# Nanobody design against a Nostocales NACHT-associated protein

The target is the NACHT-NTPase and P-loop NTPases N-terminal domain-containing protein from Nostocales.

Target sequence: MEPTTMTATAIGSLLLVKIGEGAATEVGKQVFEKFKKLLSPLLHEKAKKLLSLLRIKLPNAAKAIEQAPELPLDMNTIEVELQTAIQSDDELANAVWEIDKVVKEDPELTQAVTELVDDIKSQPSGKQNFTNFIEKVVNLVQGTGASINIDKQDIHF

Starting nanobody, numbered sequentially along the chain: QVQLQESGGGLVQAGGSLRLSCAASGRDVNLKIAGWFRKAPGKEREFVAAIQLSFDNPYYADSVKGRFAFSRDNAKNTVYLQMNSLKPEDTAVYYCVAARRFTLDVENEGVWDYWGQGTQVTVSS

A model of the two together, with the target as the first chain:
């Protein structure tokens, strides 16, 4: 299974935007503002469109995404549902295509989405810890302090 | 049962332009994506561009981004590849491709149901 599949990227991007729109985090204001700067206006636009379509067409998937991290997110189940739906729904397929293009063209965003998807898939039944995720991603993209190796094998939870 | 016919290839000097056409004919199927691959001498066949047909939403390989542009004429069941600022490295046989199922694995040759016979593009120094 490709870790950067279109459907995984789309779901991860919705979660990234959700995290950035949150008001209460433990990460401190400066770290959180740096995280939010990763999330371009174009990504917000495409995420809003996809989520609106999911609420209509795949309401259970939309609900699961919206309830993270309070409830565990089963990425593989949502991914399969979305992958099936895009074969018969051109509007949904286009929304997924558009998010994937935005992410592919932004290396920092690609890294952040990949990290989030990997985190969720490693603990499908556990609660997500977005505070630790935010700190990890900001450190990775800034290179703050010592060099950070962004190879997937070097990233730890 | 779709047949793809390419045209518009030829010889052009570096810096020049060509427009490739790909016309689809045969029994109608609901095509979801179209694209182009190319085969240069001594190289593996490689992805050039793809388009999500319902929304005219193209995706380009890095090597051609900004120089090549996809367009289409729905009335004629034809897609076009406008190739500008051509380089000798663009010399290849160009293949039109199409698929009935939506996929983003567009660089994988195995996802494409229909292939044209190819048209030669030669870019001289």
């Amino acid at each position: 299974m490709e870790p950067t599949t279109m459907t995984a990227t789309a779901i991860g991007s919705l979660l990234l935007v959700k995290i950035g729109e949150g008001a209460a985090t433990e990460v401190g204001k400066q770290v959180f503002e740096k995280f939010k700067k990763l999330l371009s206006p174009l990504l917000h636009e495409k995420a809003k469109k996809l989520l609106s379509l999911l609420r209509i067409k795949l309401p259970n998937a939309a609900k699961a995404i919206e309830q993270a991290p309070e409830l565990p997110l089963d990425m593989n189940t949502i991914e399969v549902e979305l992958q099936t739906a895009i074969q018969s729904d051109d509007e949904l397929a286009n929304a997924v295509w558009e998010i994937d293009k935005v992410v592919k063209e932004d290396p920092e965003l690609t890294q952040a989405v990949t990290e989030l998807v990997d985190d969720i898939k490693s603990q499908p039944s556990g609660k997500q810890n977005f505070t630790n995720f935010i700190e990890k991603v900001v450190n990775l993209v800034q290179g703050t302090g010592a060099s950070i190796n962004i190879d997937k094998q070097d990233i730890h939870f | 049962q779709v047949q793809l016919q390419e045209s518009g290839g030829g010889l052009v000097q570096a810096g020049g332009s060509l427009r490739l056409s790909c016309a689809a004919s045969g029994r109608d199927v609901n095509l979801k994506i179209a694209g182009w691959f190319r085969k240069a001498p001594g190289k593996e066949r490689e992805f050039v561009a793809a388009i999500q047909l319902s929304f005219d939403n193209p995706y380009y390989a890095d090597s051609v981004k900004g120089r090549f542009a996809f367009s289409r004429d729905n009335a004629k069941n034809t897609v076009y590849l406008q190739m500008n600022s051509l380089k000798p490295e663009d010399t290849a046989v160009y293949y039109c491709v199409a698929a009935r199922r939506f996929t983003l694995d567009v660089e994988n040759e195995g996802v494409w149901d229909y292939w044209g016979q190819g048209t030669q593009v030669t870019v001289s120094s």

All structures and outcomes here are computed predictions, and no binding has been measured.

## Trial 1: position 101

Changing R to G at position 101, in CDR3, is expected to hurt. The arginine rests against target Q87, and with glycine the model finds no reliable placement for the nanobody. Losing the side chain and loosening the loop could both contribute. The starting sequence remains the working design.

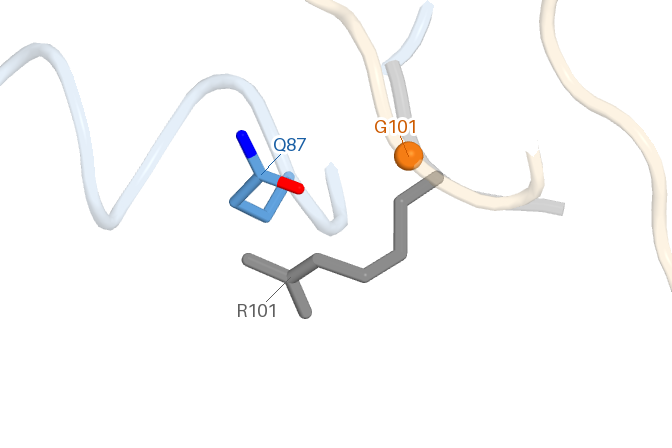
R to G at position 101 near target Q87, with old side chains gray, new ones orange and target residues blue. Each close-up shows one of several predicted models, with close polar atoms joined by dashes; the discussion ignores those that don't recur across predictions.

## Trial 2: positions 101 and 106

With R to K at position 101 and V to S at position 106, both in CDR3, the design comes out far behind in the prediction. The original residues touch target Q87 and W97, respectively, but the variant has no dependable docking. Lysine keeps the charge without arginine's flat head, while serine gives up nonpolar surface. Either could be responsible, and neither is kept.

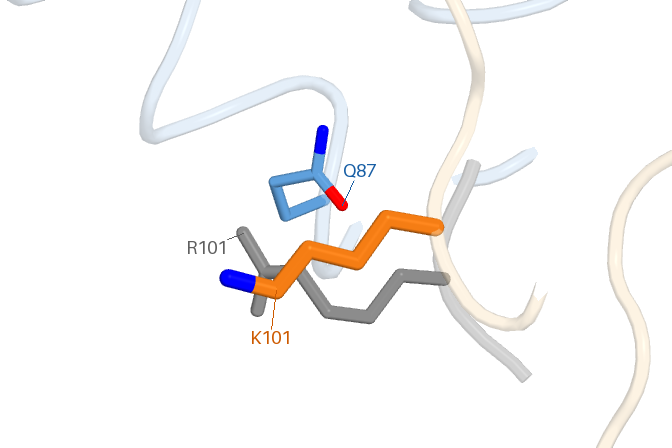
R to K at position 101, with target Q87.

## Trial 3: positions 34 and 52

The calculation favors A to M at position 34 in CDR1 together with Q to L at position 52 in CDR2. Residue 34 has no steady target contact in either form. At 52, glutamine lies against target W97, while leucine touches both W97 and N94. A nonpolar side chain plausibly suits the tryptophan ring, though methionine may also contribute from within the nanobody. Binder S54 loses its hydrogen bond to target D90. Both substitutions enter the working design.

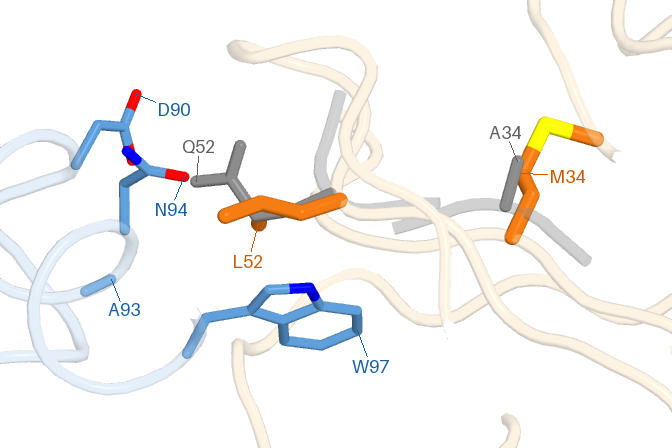
Q to L at position 52 and A to M at position 34, with target D90, A93, N94 and W97.

## Trial 4: position 58

The modelled interface deteriorates sharply with P to T at position 58, in CDR2. The proline's backbone hydrogen-bonds to target K101, whereas the threonine variant cannot be placed with confidence. Threonine has the same backbone carbonyl, so proline's value probably lies in holding the loop in shape. Proline stays.

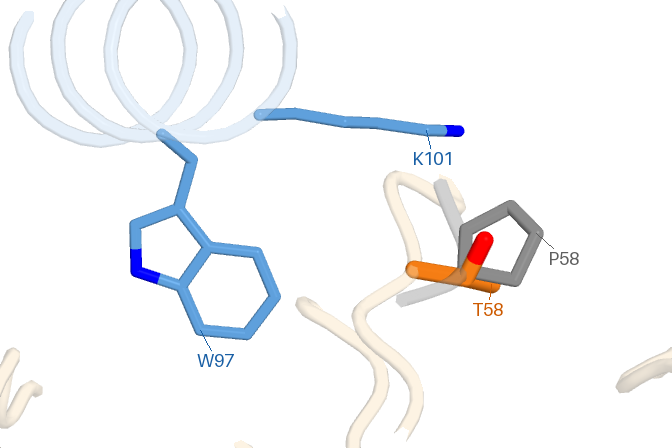
P to T at position 58, with target W97 and K101.

## Trial 5: position 32

Substituting K to N at position 32, in CDR1, is strongly disfavored by the calculation. Lysine forms a salt bridge with target D90, and the shorter, neutral asparagine makes no lasting contact. Binder N57 also loses its hold on target W97, and binder F102 its backbone hydrogen bond to target Q87. New hydrogen bonds from binder S54 and Y59 to target D90 and D100 do not compensate. The charge pair appears to anchor its surroundings, and lysine is retained.

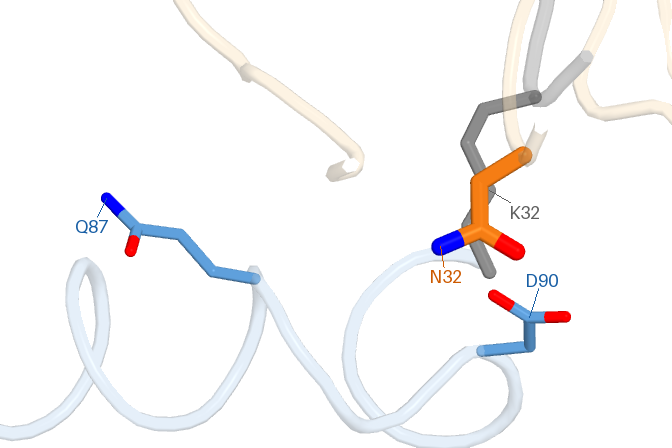
K to N at position 32, with target Q87 and D90.

## Trial 6: positions 51 and 57

Two CDR2 substitutions, I to W at position 51 and N to S at position 57, give a design that is inferior by the score. Residue 51 only grazes target W97 either way. Serine preserves asparagine's hydrogen bonds to target N94, E98 and, through the backbone, W97, but loses the bond to K101 and the packing against W97. Binder Y59 also leaves target K104. Serine may be too short, although its effect cannot be separated from the tryptophan's. Both are dropped.

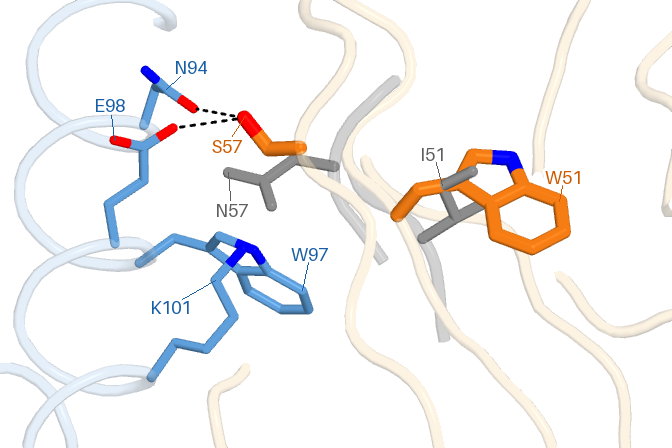
N to S at position 57 and I to W at position 51, with target N94, W97, E98 and K101.

## Trial 7: position 105

The modelled interface improves with D to L at position 105, in CDR3. Aspartate touches target M6, while leucine reaches both M1 and M6. These methionines offer nonpolar surface and no partner for a negative charge, which likely explains the preference. Leucine joins the working design.

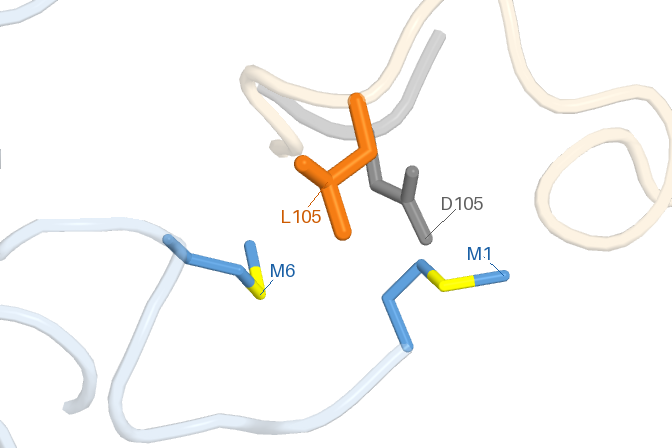
D to L at position 105, with target M1 and M6.

## Trial 8: positions 50 and 52

A to G at position 50 and L to M at position 52, both in CDR2, are expected to hurt considerably. In the working design both residues meet target W97, and leucine also touches N94. The variant yields no trustworthy complex. Removing a methyl group and introducing a more flexible chain may loosen the fit around the ring, but the blame cannot be divided. Neither is carried forward.

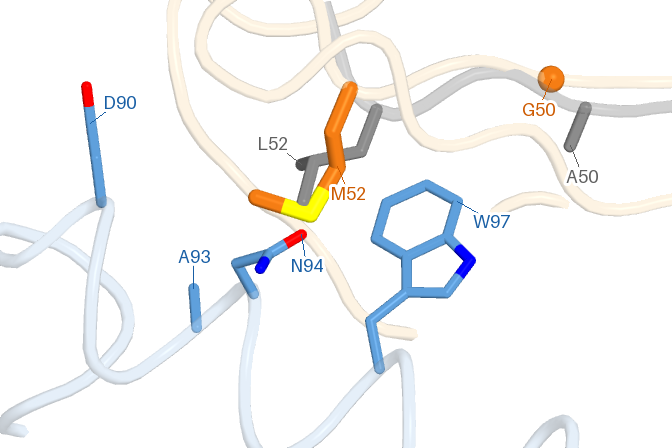
L to M at position 52 and A to G at position 50, with target D90, A93, N94 and W97.

## Trial 9: positions 31 and 105

Combining L to N at position 31 in CDR1 with L to Y at position 105 in CDR3 comes out ahead in the prediction. Residue 31 makes no consistent target contact before or after. Tyrosine gives up leucine's contact with target M1, but stays against M6 and adds a hydrogen bond to its backbone. That mix of packing and polarity is a plausible source of the gain, though it is not isolated. The working design takes both substitutions.

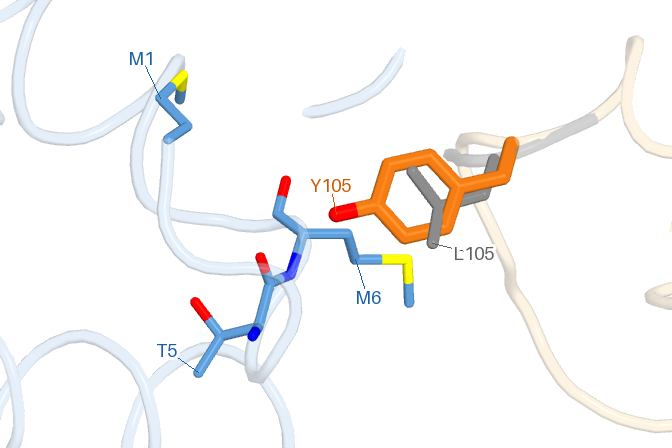
L to Y at position 105, with target M1, T5 and M6.

## Trial 10: position 59

Changing Y to W at position 59, in CDR2, leaves the design far inferior by the score. Tyrosine lies along target K101 and K104, and tryptophan extends this to W97 and D100. However, binder A50 loses target W97, and binder L104 loses target V96 and its backbone hydrogen bond to target K104. The larger ring seems to gain contacts by displacing its neighbors. Tyrosine stays.

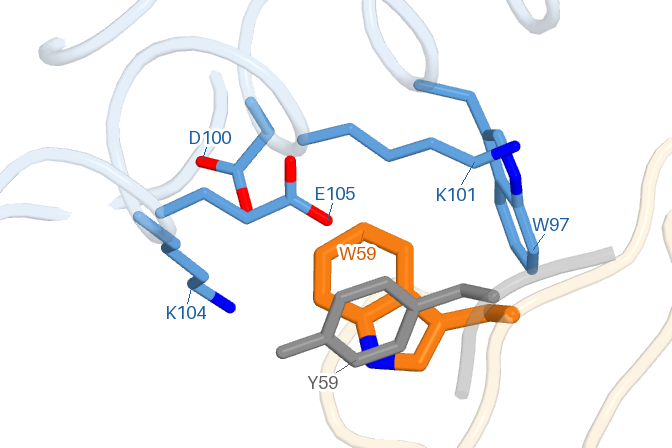
Y to W at position 59, with target W97, D100, K101, K104 and E105.

## Trial 11: positions 52 and 105

The calculation strongly disfavors L to N at position 52 paired with Y to F at position 105. No convincing binding arrangement emerges. Asparagine puts a polar amide where leucine meets target N94 and W97, and phenylalanine lacks the hydroxyl that presumably bonds to the target M6 backbone. Either change could matter, and the working design keeps its existing residues.

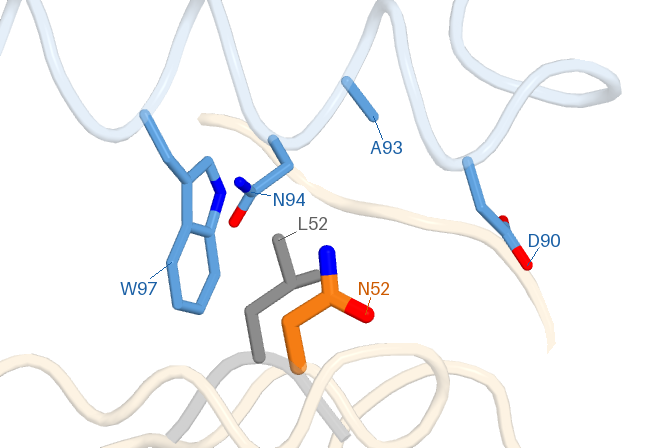
L to N at position 52, with target D90, A93, N94 and W97.

## Trial 12: position 104

With L to F at position 104, in CDR3, the modelled interface deteriorates greatly. Leucine nestles among target M6, V96, W97 and D100, with a backbone hydrogen bond to target K104. Phenylalanine merely brushes M6, and binder Y105 moves from target M6 to target K104. The rigid ring probably cannot fit the space that leucine fills, so leucine is retained.

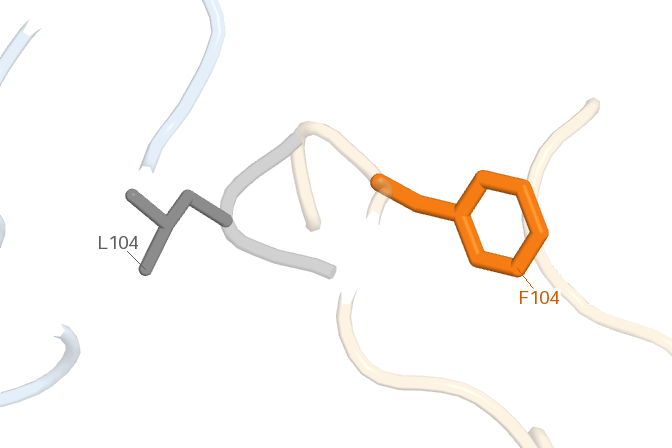
L to F at position 104, with the old binder overlaid on the new pose and no target residue near enough to draw.

## Trial 13: positions 55 and 103

F to N at position 55 in CDR2, with T to I at position 103 in CDR3, comes out behind in the prediction. Phenylalanine spans target D90, E91 and N94, while asparagine reaches only N94. Residue 103 is marginal to the interface in both forms. Nearby contacts shuffle, with binder S54 replacing N57 as a hydrogen-bond partner of target N94. Reduced coverage of the helix may explain the decline, though isoleucine could share in it. Neither is kept.

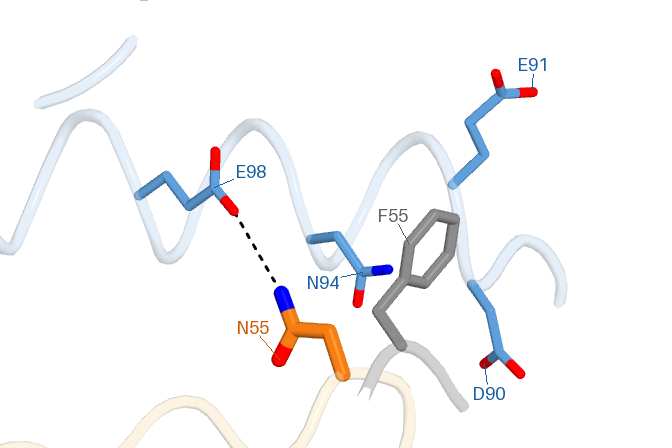
F to N at position 55, with target D90, E91, N94 and E98.

## Trial 14: position 51

Substituting I to F at position 51, in CDR2, is expected to hurt substantially. Both residues only skim target W97, so their own contacts do not explain the result. Binder I33 and A50 lose contact with W97, and binder N57 loses its backbone hydrogen bond to it, while binder Y59 moves onto target M6 and W97. This suggests an indirect disturbance of the binding surface. Isoleucine stays.

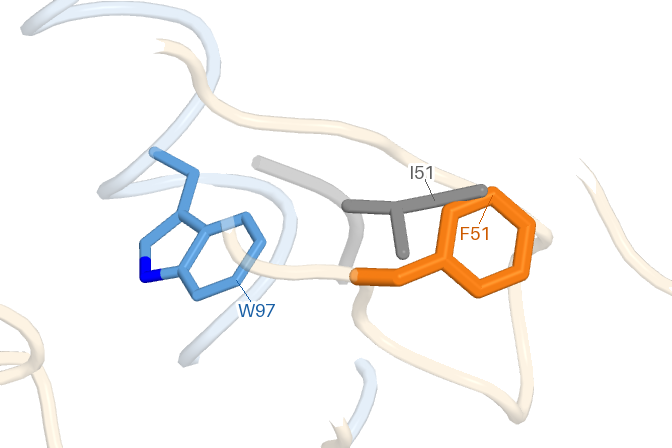
I to F at position 51, with target W97.

## Trial 15: positions 102 and 105

The CDR3 pair of F to M at position 102 and Y to F at position 105 is disfavored by the calculation. Methionine keeps contact with target I86 and A93 and touches Q87 and D90, but loses M6, W97 and the backbone hydrogen bond to Q87. Residue 105 leaves target M6 for Q83. Both substitutions thus withdraw from M6, a possible shared cause, and neither is adopted.

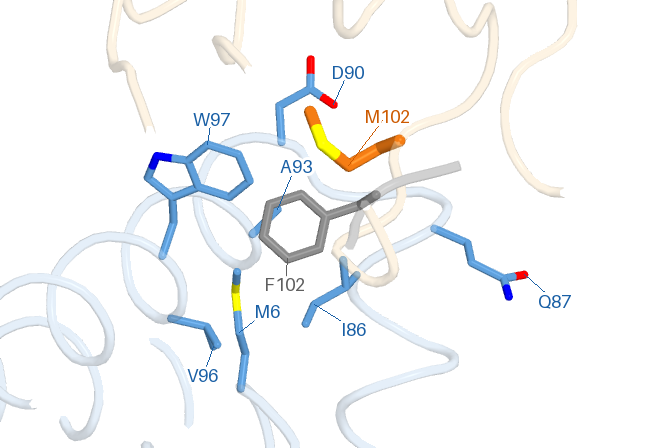
F to M at position 102, with target M6, I86, Q87, D90, A93, V96 and W97.

## What the target wants from a binder

The best design is the one from trial 9, which is far superior to the start in the prediction and has a confidently modelled interface. It carries L to N at position 31, A to M at position 34, Q to L at position 52 and D to Y at position 105.

Final sequence: QVQLQESGGGLVQAGGSLRLSCAASGRDVNNKIMGWFRKAPGKEREFVAAILLSFDNPYYADSVKGRFAFSRDNAKNTVYLQMNSLKPEDTAVYYCVAARRFTLYVENEGVWDYWGQGTQVTVSS

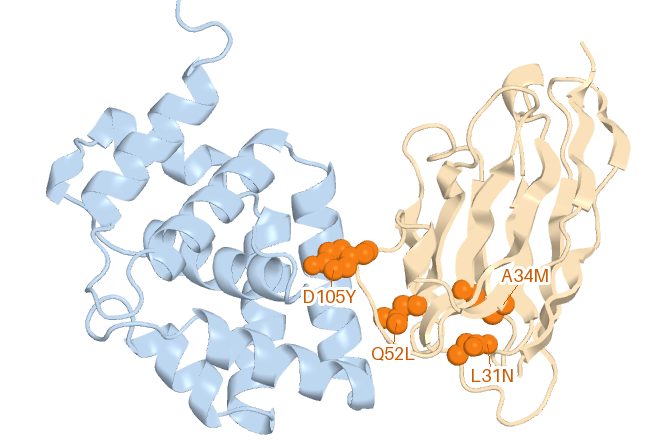
The final complex, with the target pale blue, the binder pale orange and side chains that differ from the start as orange spheres.

The predictions favor a snug nonpolar surround for target W97, supplied by binder I33, A50, L52, F102, L104 and V106. Binder F102 and L104 also reach target M6. Beside that methionine, position 105 does better with leucine than aspartate, and the best design uses tyrosine, which adds a hydrogen bond to the target backbone.

Around this center, the calculations favor keeping salt bridges from binder K32 to target D90 and from framework K65 to target E105, although the latter is never varied. Binder N57 supplies hydrogen bonds to target N94, E98 and K101, with proline preferred beside it at 58. Binder F55 covers target D90, E91 and N94, binder Y59 lies along target K101 and K104, and binder R101 meets target Q87.

The predictions argue against aromatics at binder position 51, bulkier side chains at 59 and 104, glycine at 101 and a neutral asparagine at 32. Extra contacts are a poor guide in themselves, since the hydrogen bond from binder S54 to target D90 returns in several disfavored designs. The favored substitutions refine the edges of the interface while preserving the fit around target W97.